# Nanobody mutations against a Caulobacteraceae response regulator

The target was a response regulator from the Caulobacteraceae, possibly a single domain of a larger protein. Its site comprised a strand, an adjoining loop and flanking helices, offering backbone groups as well as nonpolar and charged side chains. The binder was a 124-residue nanobody, numbered here sequentially rather than by an antibody scheme.

Target sequence: MDLCIDPQDYRPEMLQPATEGSLLQVLLVEDDDADAYLISEVLMRDPRVGVIRRARDGVEALEMIDEGRAPPHLAIIDLHMPRKNGFSLLLELSVRPISGCALAVLTSSVADADAIRSKLRGANYYLTKPVAMASLAVALSDLITDVIS

Starting nanobody: QVQLQESGGGLVQPGGSLRLSCAASGRTFSIGSMGWFRQAPGKGREFVASILTLVGDTDYTDSVKGRFTISRDNAKNTMYLQMNNLKPEDTATYYCARSLNILDPGDESRYKHWGQGTQVTVSS

The two are predicted to dock like this:
Amino acid sequence: MDLCIDPQDYRPEMLQPATEGSLLQVLLVEDDDADAYLISEVLMRDPRVGVIRRARDGVEALEMIDEGRAPPHLAIIDLHMPRKNGFSLLLELSVRPISGCALAVLTSSVADADAIRSKLRGANYYLTKPVAMASLAVALSDLITDVIS
Amino acid sequence: QVQLQESGGGLVQPGGSLRLSCAASGRTFSIGSMGWFRQAPGKGREFVASILTLVGDTDYTDSVKGRFTISRDNAKNTMYLQMNNLKPEDTATYYCARSLNILDPGDESRYKHWGQGTQVTVSS
Repeated sequence: MDLCIDPQDYRPEMLQPATEGSLLQVLLVEDDDADAYLISEVLMRDPRVGVIRRARDGVEALEMIDEGRAPPHLAIIDLHMPRKNGFSLLLELSVRPISGCALAVLTSSVADADAIRSKLRGANYYLTKPVAMASLAVALSDLITDVIS
Repeated sequence: QVQLQESGGGLVQPGGSLRLSCAASGRTFSIGSMGWFRQAPGKGREFVASILTLVGDTDYTDSVKGRFTISRDNAKNTMYLQMNNLKPEDTATYYCARSLNILDPGDESRYKHWGQGTQVTVSS
């Protein structure tokens, strides 16, 4: 059987030095199926991303982190979710041993107070969801670049 | 790619004012934070002020509070530092910097993009 390179994982001009453990493990915390699909599609096309796992809310996200596996390198968190919203999730994560995990909020909120509250609860990054797919791809690419640098 | 260019430095008497500008190019200017740092001769680079680009939240080092005001114009991709009541100890090369990270704005290591610097000299 031939090895096939997944086109979504291949970026010839982005070939990095040989660091086998450098592919990102991403946790996407997003309750909206359409947004989760779009964000996942953009992430899967970035060759620096190895694994994407999705939690539908903060409860599921904490269960995944608490399973005892290594924490993700990047958690992308929506603020407004049922059961355990993104602010509550940020607070819970602040007391867990998740060193090495960057916390990025990606939300449709336009309220200035939400960005300030997220920062106070330890979010490393705060992004508003763009209306265009091209803008989303640029924002997520810039986020990944900063996380791995 | 983000490119940063400072301007507005110069020579001024004690008590005078200057306005520094930092023009940014690139698509990432609307998120994260921007900051001003300064380096006096023979000293390390130190934090002056920062601003969150999305919401305008600011932070200042104690020695400049009440005298310096940081601001932004996102439409022009430009950050400003209004420096009033300048003192000889404000003499330094001033650098603008950008971080996508919004935590710990005084931590120099968080800023991945830097300008070339502009000289501010306060002397009678």

In the starting model, the binder's CDR1 lay against target Leu127 and Val138. CDR2 contacted target Asp112 and Tyr126, and its Asp57 formed a salt bridge with target Lys119. CDR3 covered target Gly122, Asn124 and Tyr125 and reached Asp142 and Asp146.

All structures and binding outcomes below were computed, not measured. Each mutant was made from and compared with the template, the best design up to that point. All mutations were in the binder.

## Leu52→Phe, Val55→Ile and Arg110→Phe

As far as predicted binding went, these mutations were neutral, and the template was kept. In CDR2, Phe52 reached target Ala115, and Ile55 added target Ala115 and Ile116 to valine's contact with Asp112. In CDR3, Phe110 lost arginine's faint contact with target Asn124, while binder Lys112 gained a hydrogen bond to target Ser149. The extra helix coverage brought no evident net benefit.

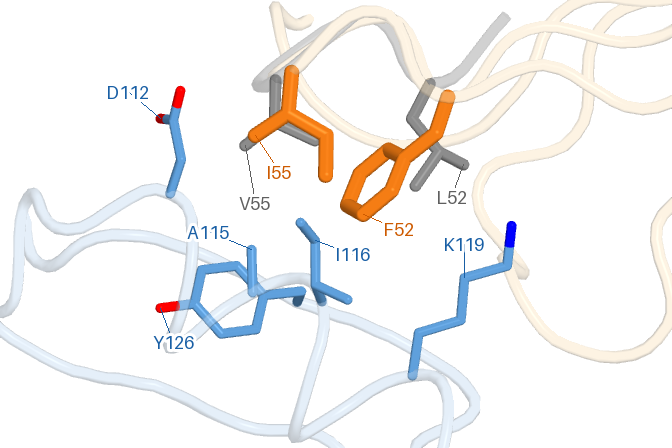
Val55→Ile and Leu52→Phe with target Asp112, Ala115, Ile116, Lys119 and Tyr126, showing old side chains in gray, new ones in orange and target residues in blue. Throughout, dashed lines are the polar contacts of just the one model drawn; a bond that most other predictions lack is treated as absent in the text.

## Phe29→Leu and Leu103→Gln

Of the template and this mutant, the better predicted binder was the mutant, which became the new template. Phe29 in CDR1 had made no stable contact, whereas Leu29 packed against target Pro130, Ser135 and Ala139 and formed a main-chain hydrogen bond with Thr128. In CDR3, Gln103 replaced leucine's packing on target Gly122 and Asn124 with hydrogen bonds to the backbone of Lys119 and Ala123. Either change could have outweighed the loss of binder Asp57's salt bridge.

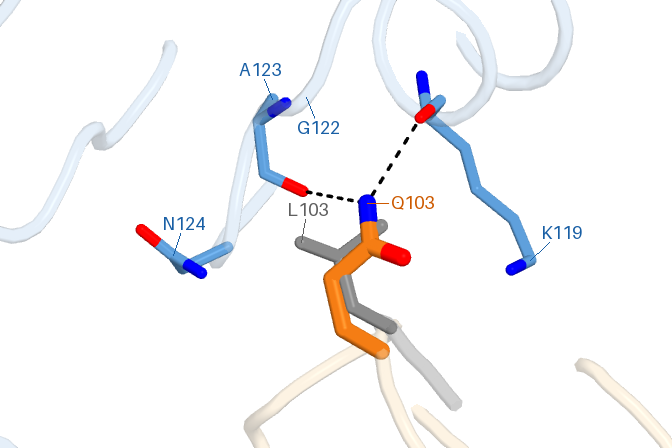
Leu103→Gln with target Lys119, Gly122, Ala123 and Asn124.

## Ile102→Asp and Lys112→His

The modelled effect of these CDR3 mutations was to weaken binding. Ile102 had packed on target Lys119, Ala123 and Asn124 and formed a main-chain hydrogen bond with Asn124. Asp102 made only a salt bridge to target Lys119, and the pose shifted. Binder His112 gained a hydrogen bond to target Asp146, but the new polar contacts apparently could not replace isoleucine's fit.

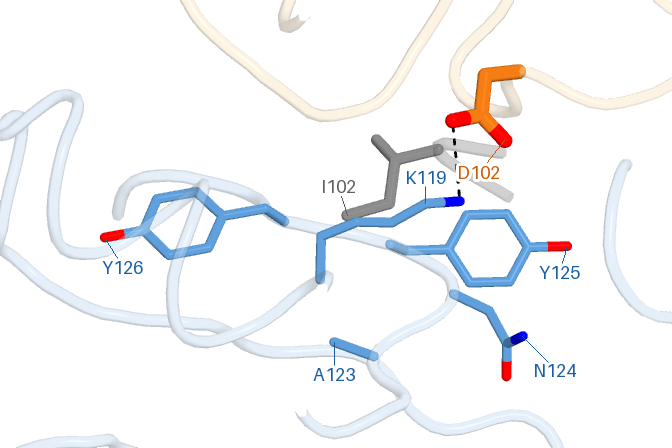
Ile102→Asp with target Lys119 and Ala123 to Tyr126.

## Leu54→Gly and Gln103→Leu

This pair of changes hurt predicted binding. Position 54 in CDR2 only grazed target Asp112 before and after. Leu103 packed on target Lys119 and Gly122 to Asn124, but its hydrocarbon side chain could not reproduce glutamine's hydrogen bonds. Binder Asp57's salt bridge returned without rescuing the mutant. The target loop seemed to prefer a polar partner, although glycine could also have loosened CDR2.

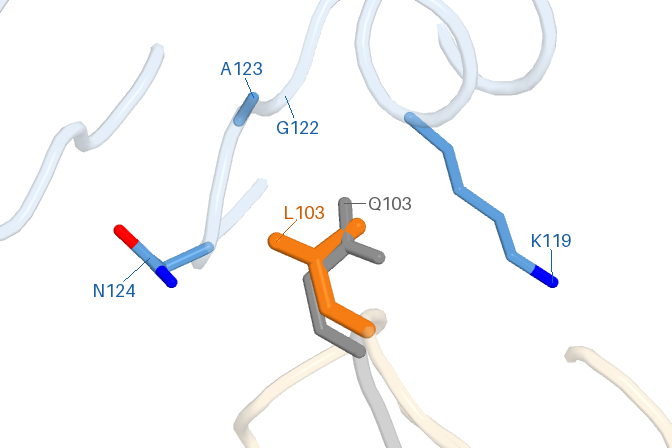
Gln103→Leu with target Lys119, Gly122, Ala123 and Asn124.

## Ser30→Asn, Leu52→Tyr and Arg110→Gln

For predicted binding, these mutations were neutral, and none was retained. Asn30 in CDR1 lost serine's contact with target Leu127, Tyr52 lay against target Lys119 as leucine had, and Gln110 lost a marginal contact with target Asp146. The lost contacts had probably contributed little.

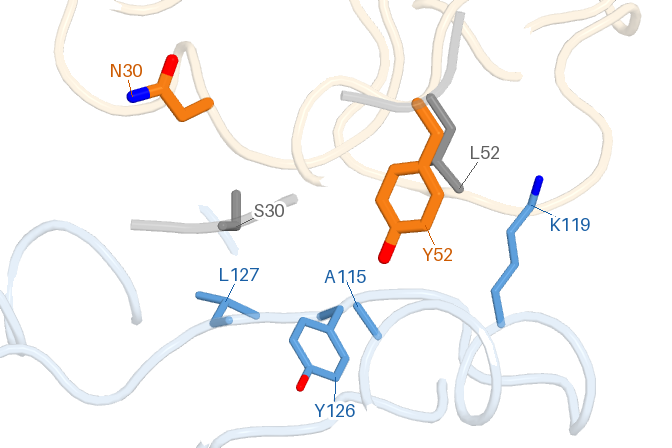
Leu52→Tyr and Ser30→Asn with target Ala115, Lys119, Tyr126 and Leu127.

## Ser30→Gln and Ile102→Thr

Between the template and this mutant, the better predicted binder was the template, by a wide margin. Gln30 left target Leu127 and only brushed Ala139. Thr102 hydrogen-bonded to the backbone of target Ala123 and Asn124 but lost isoleucine's packing. Since losing the Leu127 contact had been tolerated with Asn30, the smaller, more polar residue at 102 was the likelier cause.

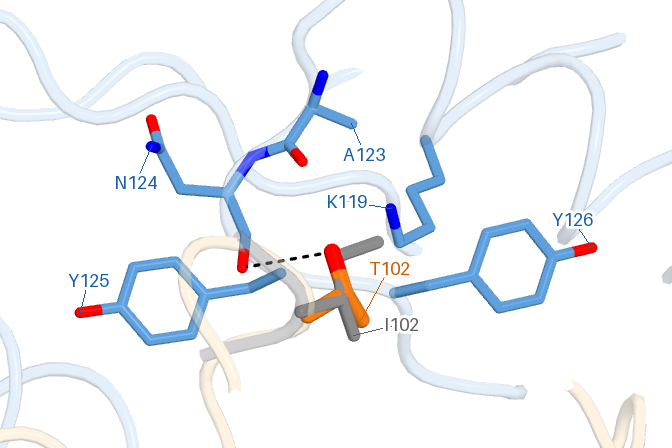
Ile102→Thr with target Lys119 and Ala123 to Tyr126.

## Ser30→Tyr, Asn101→Arg and Gly106→Lys

The computed effect of these mutations was to strengthen binding, and all three entered the template. Where serine had touched only target Leu127, Tyr30 packed on Tyr125, Leu127, Ala139 and Leu143 and hydrogen-bonded to the backbone of the last two. Its ring plausibly suited this nonpolar patch between strand and helix.

In CDR3, Arg101 gave up asparagine's packing on target Asn124 but added a hydrogen bond to its contact with Tyr125. Position 106 made no stable contact in either form. Binder Asp57 also regained its salt bridge, and the individual contributions could not be separated.

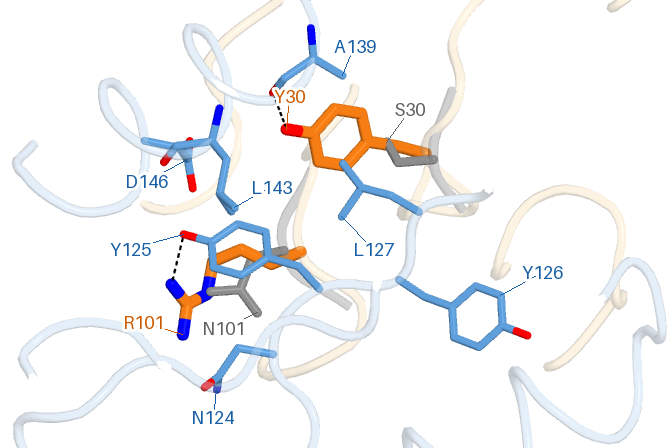
Ser30→Tyr and Asn101→Arg with target Asn124 to Leu127, Ala139, Leu143 and Asp146.

## Ile31→Trp and Gln103→Val

These changes hurt predicted binding severely. Trp31 in CDR1 kept isoleucine's packing on target Ala115 and Tyr126 and its main-chain bond to Tyr126. However, binder Leu29 lost target Pro130 and Ser135, perhaps because the bulky indole disturbed the loop. Val103, short and nonpolar, lost glutamine's hydrogen bonds and made no lasting contact. Either defect could have contributed.

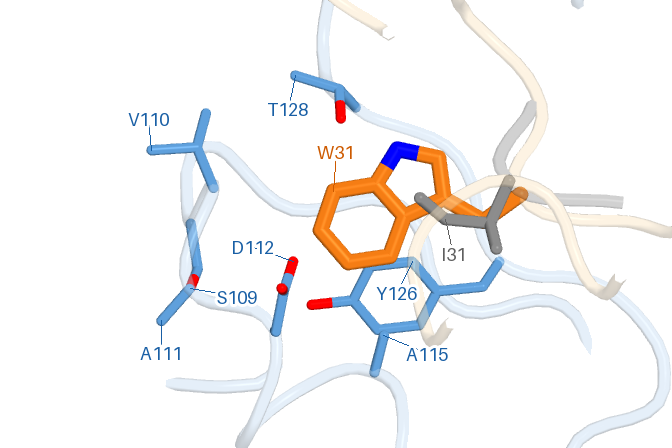
Ile31→Trp with target Ser109 to Asp112, Ala115, Tyr126 and Thr128.

## Leu52→Ser and Asp57→Asn

As far as modelled binding went, these CDR2 mutations were neutral, and the template stood. Ser52 lost leucine's slight contact with target Lys119, and uncharged Asn57 reduced the salt bridge with that lysine to a glancing contact. The ion pair therefore appeared dispensable, although new packing by binder Leu54 on target Asp112 and Ala115 may have compensated.

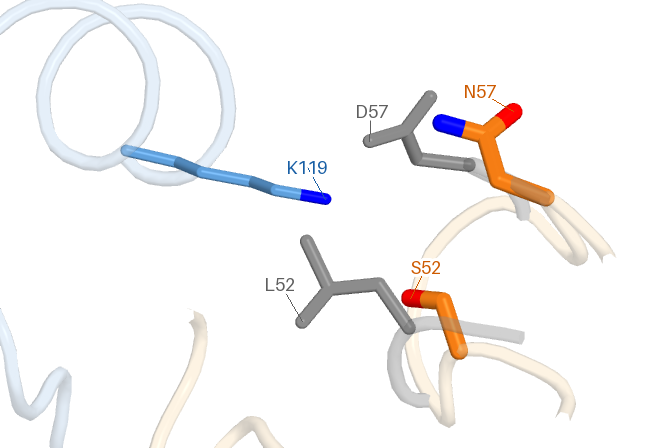
Asp57→Asn and Leu52→Ser with target Lys119.

## Gly32→Ser and Asp57→Ile

Of the two designs, the better predicted binder was the mutant, and both mutations were carried forward. Ile57 replaced the salt bridge with packing on target Lys119, whose long aliphatic stem can accept a nonpolar neighbor. Binder Ile102 and Gln103 each gained a hydrogen bond to that lysine. Position 32 made no stable contact before or after, but serine could have stiffened CDR1, so the gain could not be assigned to Ile57 alone.

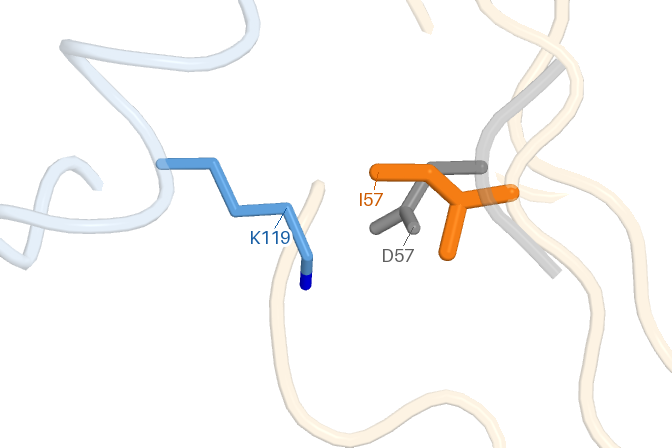
Asp57→Ile with target Lys119.

## Leu29→Tyr, Tyr30→His and Ile102→Pro

The predicted effect of these mutations was to weaken binding sharply. No reliable pose emerged, so the new contacts were unknown. In the template, Leu29 and Ile102 had formed main-chain bonds to target Thr128 and Asn124, and Tyr30 had covered target Leu127, Ala139 and Leu143. Proline lacks a backbone NH, tyrosine is bulkier than leucine, and histidine offers less nonpolar surface than tyrosine, so all three anchors may have suffered.

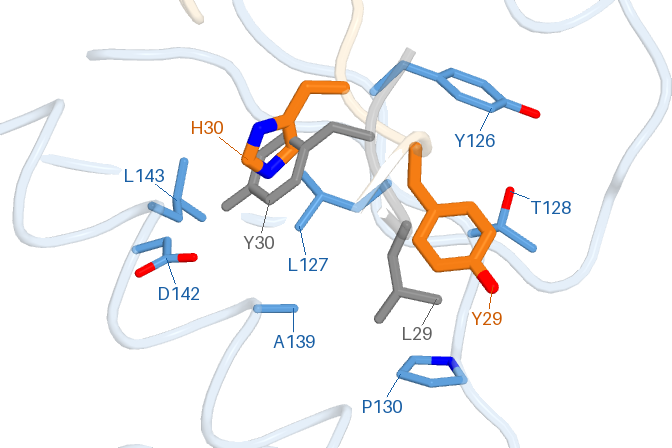
Leu29→Tyr and Tyr30→His with target Tyr126 to Thr128, Pro130, Ala139, Asp142 and Leu143.

## Arg101→Leu and Gln103→Phe

These two changes hurt computed binding. Leu101 packed on target Asn124 and Tyr125 but lost arginine's hydrogen bond to Tyr125. Phe103 rested on target Asn124 in place of glutamine's bonds to Lys119 and Ala123. As with leucine and valine at 103, a nonpolar side chain probably left the target's polar groups poorly matched.

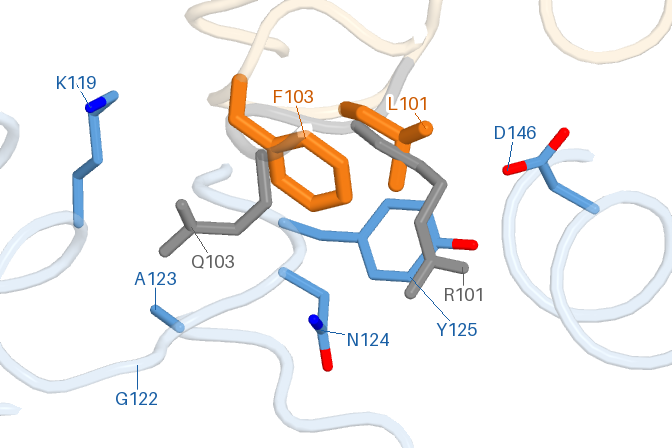
Arg101→Leu and Gln103→Phe with target Lys119, Gly122 to Tyr125 and Asp146.

## Leu29→Tyr, Arg101→Gly and Ile102→Ser

For predicted binding, these mutations were strongly detrimental. Tyr29 packed on target Leu127, losing leucine's contacts with Thr128, Pro130 and Ser135. Gly101 only skimmed target Tyr125 and nearby residues. Ser102 kept the main-chain bond to target Asn124 and contact with Lys119, but lost isoleucine's wider packing. The pose shifted and binder Tyr30 left target Leu127 and Ala139, suggesting that the two loops positioned the binder jointly.

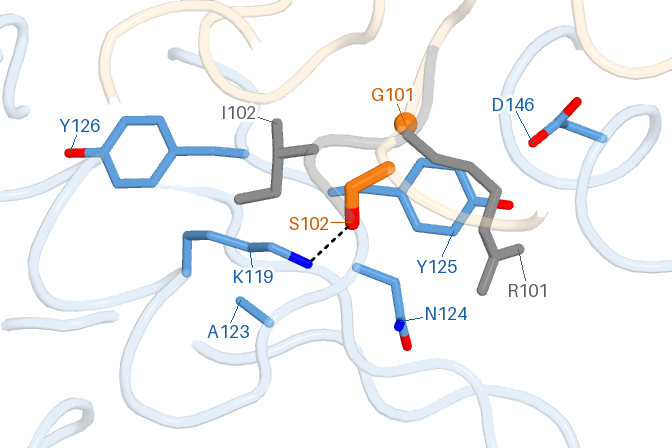
Ile102→Ser and Arg101→Gly with target Lys119, Ala123 to Tyr126 and Asp146.

## Leu52→Ser, Arg101→Thr and Arg110→Ile

Of the template and this mutant, the far better predicted binder was the template. Thr101 exchanged arginine's packing and hydrogen bond on target Tyr125 for a bond to the Asn124 backbone. Ser52 lost contact with target Lys119, as did binder Ile57, while Ile110 gained only a faint contact with target Asp146. Because Ser52 and other residues at 110 had appeared in neutral mutants, the loss of arginine's reach at 101 was the leading suspect.

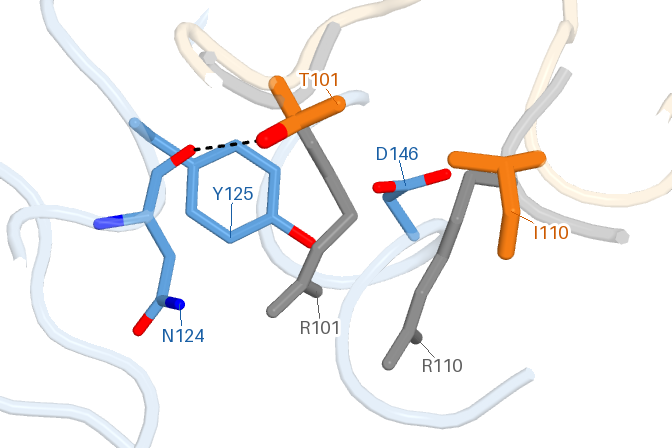
Arg101→Thr and Arg110→Ile with target Asn124, Tyr125 and Asp146.

## Leu29→Met and Tyr30→Ile

The modelled effect of these CDR1 mutations was to weaken binding. Met29 preserved the contacts with target Thr128 and Pro130 but lost Ser135. Ile30 touched only target Leu127, giving up tyrosine's packing and hydrogen bonds at Ala139 and Leu143. Hydrophobicity alone seemed insufficient without the length to reach the helix.

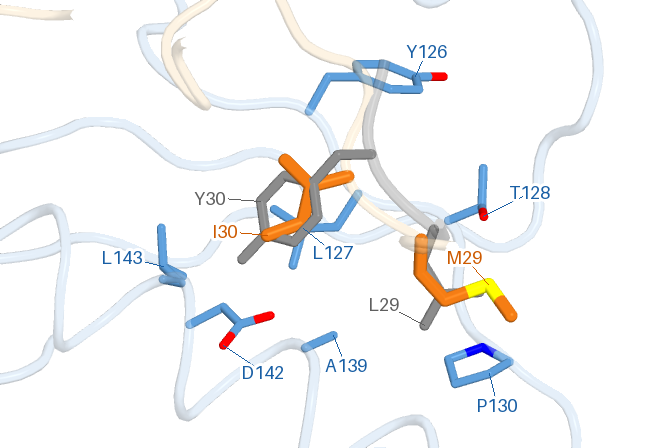
Tyr30→Ile and Leu29→Met with target Tyr126 to Thr128, Pro130, Ala139, Asp142 and Leu143.

## Leu52→Ala and Leu54→Ile

This CDR2 pair hurt predicted binding. Ala52 lost leucine's packing on target Lys119, and binder Gln103 lost one hydrogen bond to that lysine. Ile54 contacted target Asp112 more firmly than leucine had. Since serine at 52 had been tolerated in one mutant, the contacts did not fully explain the decline.

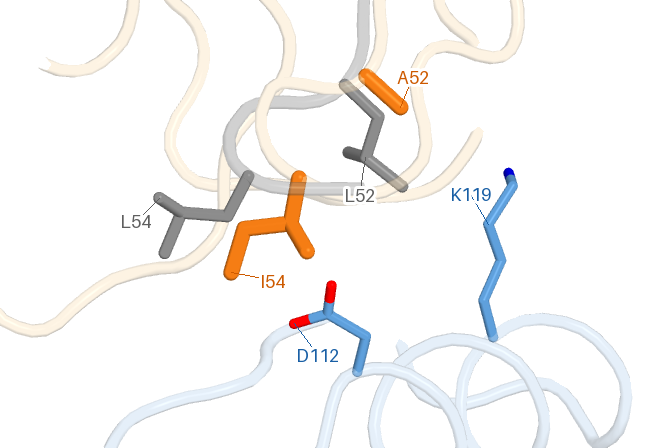
Leu54→Ile and Leu52→Ala with target Asp112 and Lys119.

## Leu29→Met, Tyr30→Phe and Ile31→Val

As far as computed binding went, these CDR1 mutations were neutral, and the template remained. Met29 traded target Ser135 for Ala139, and Val31 kept isoleucine's contacts with target Tyr126. Phe30 lacked tyrosine's hydrogen bonds but packed on target Tyr125, Leu127, Ala139, Asp142 and Leu143. Set beside the Met29 and Ile30 mutant, this suggested that the ring mattered more than the hydroxyl.

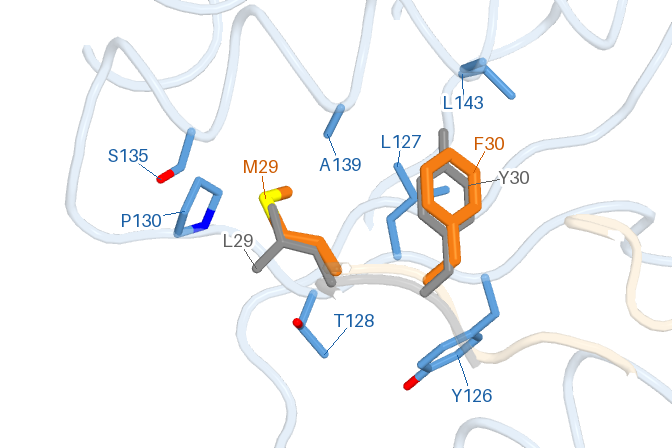
Tyr30→Phe and Leu29→Met with target Tyr126 to Thr128, Pro130, Ser135, Ala139 and Leu143.

## Ile31→Val and Ile57→Glu

Between the template and this mutant, neither was the clearly better predicted binder, so the template was kept. Val31 again preserved the contacts with target Tyr126. Glu57 replaced packing on target Lys119 with a salt bridge, while binder Ile102 and Gln103 each lost a hydrogen bond to that lysine. The two arrangements appeared roughly equivalent.

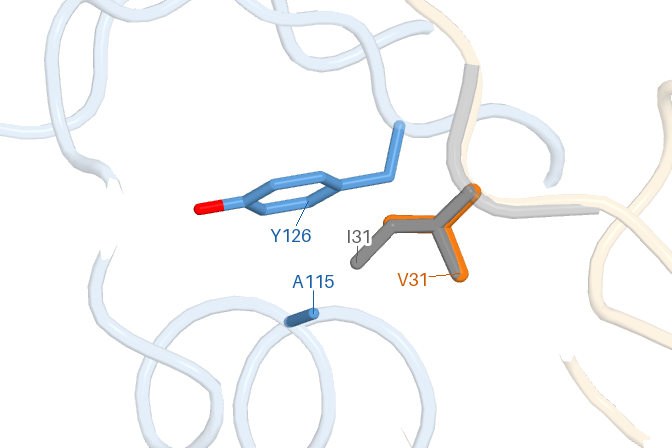
Ile31→Val with target Ala115 and Tyr126.

## Final design and target preferences

The best design carried Phe29→Leu, Ser30→Tyr, Gly32→Ser, Asp57→Ile, Asn101→Arg, Leu103→Gln and Gly106→Lys. It was predicted to bind far better than the starting nanobody, with a confidently modelled interface.

Final nanobody: QVQLQESGGGLVQPGGSLRLSCAASGRTLYISSMGWFRQAPGKGREFVASILTLVGITDYTDSVKGRFTISRDNAKNTMYLQMNNLKPEDTATYYCARSLRIQDPKDESRYKHWGQGTQVTVSS

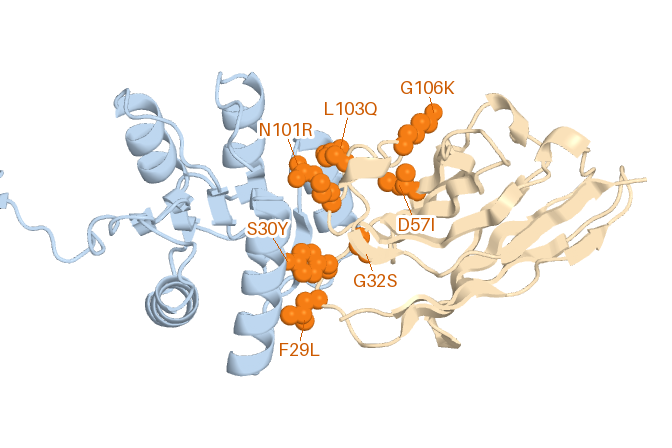
The final complex, with the target in pale blue, the binder in pale orange and side chains that differ from the start as orange spheres.

Because mutations were made in groups, the preferences of single positions were inferred. The predictions favored a binder holding the target strand through main-chain bonds from positions 29, 31 and 102 to target Thr128, Tyr126 and Asn124. In CDR1, they favored leucine or methionine at 29 against target Pro130, tyrosine or phenylalanine at 30 over target Leu127, Ala139 and Leu143, and isoleucine or valine at 31.

In CDR3, they favored arginine at 101 against target Tyr125, isoleucine at 102 for packing between target Lys119 and the strand, and glutamine at 103 for bonds to the backbone of target Lys119 and Ala123. Binder Leu100 packed on target Tyr125, Asp142 and Asp146 but was never varied. CDR2 was more permissive, with no evident need for a salt bridge from position 57.

The predictions disfavored mutants carrying tyrosine at 29, tryptophan at 31, leucine, threonine or glycine at 101, polar residues or proline at 102, or nonpolar residues at 103.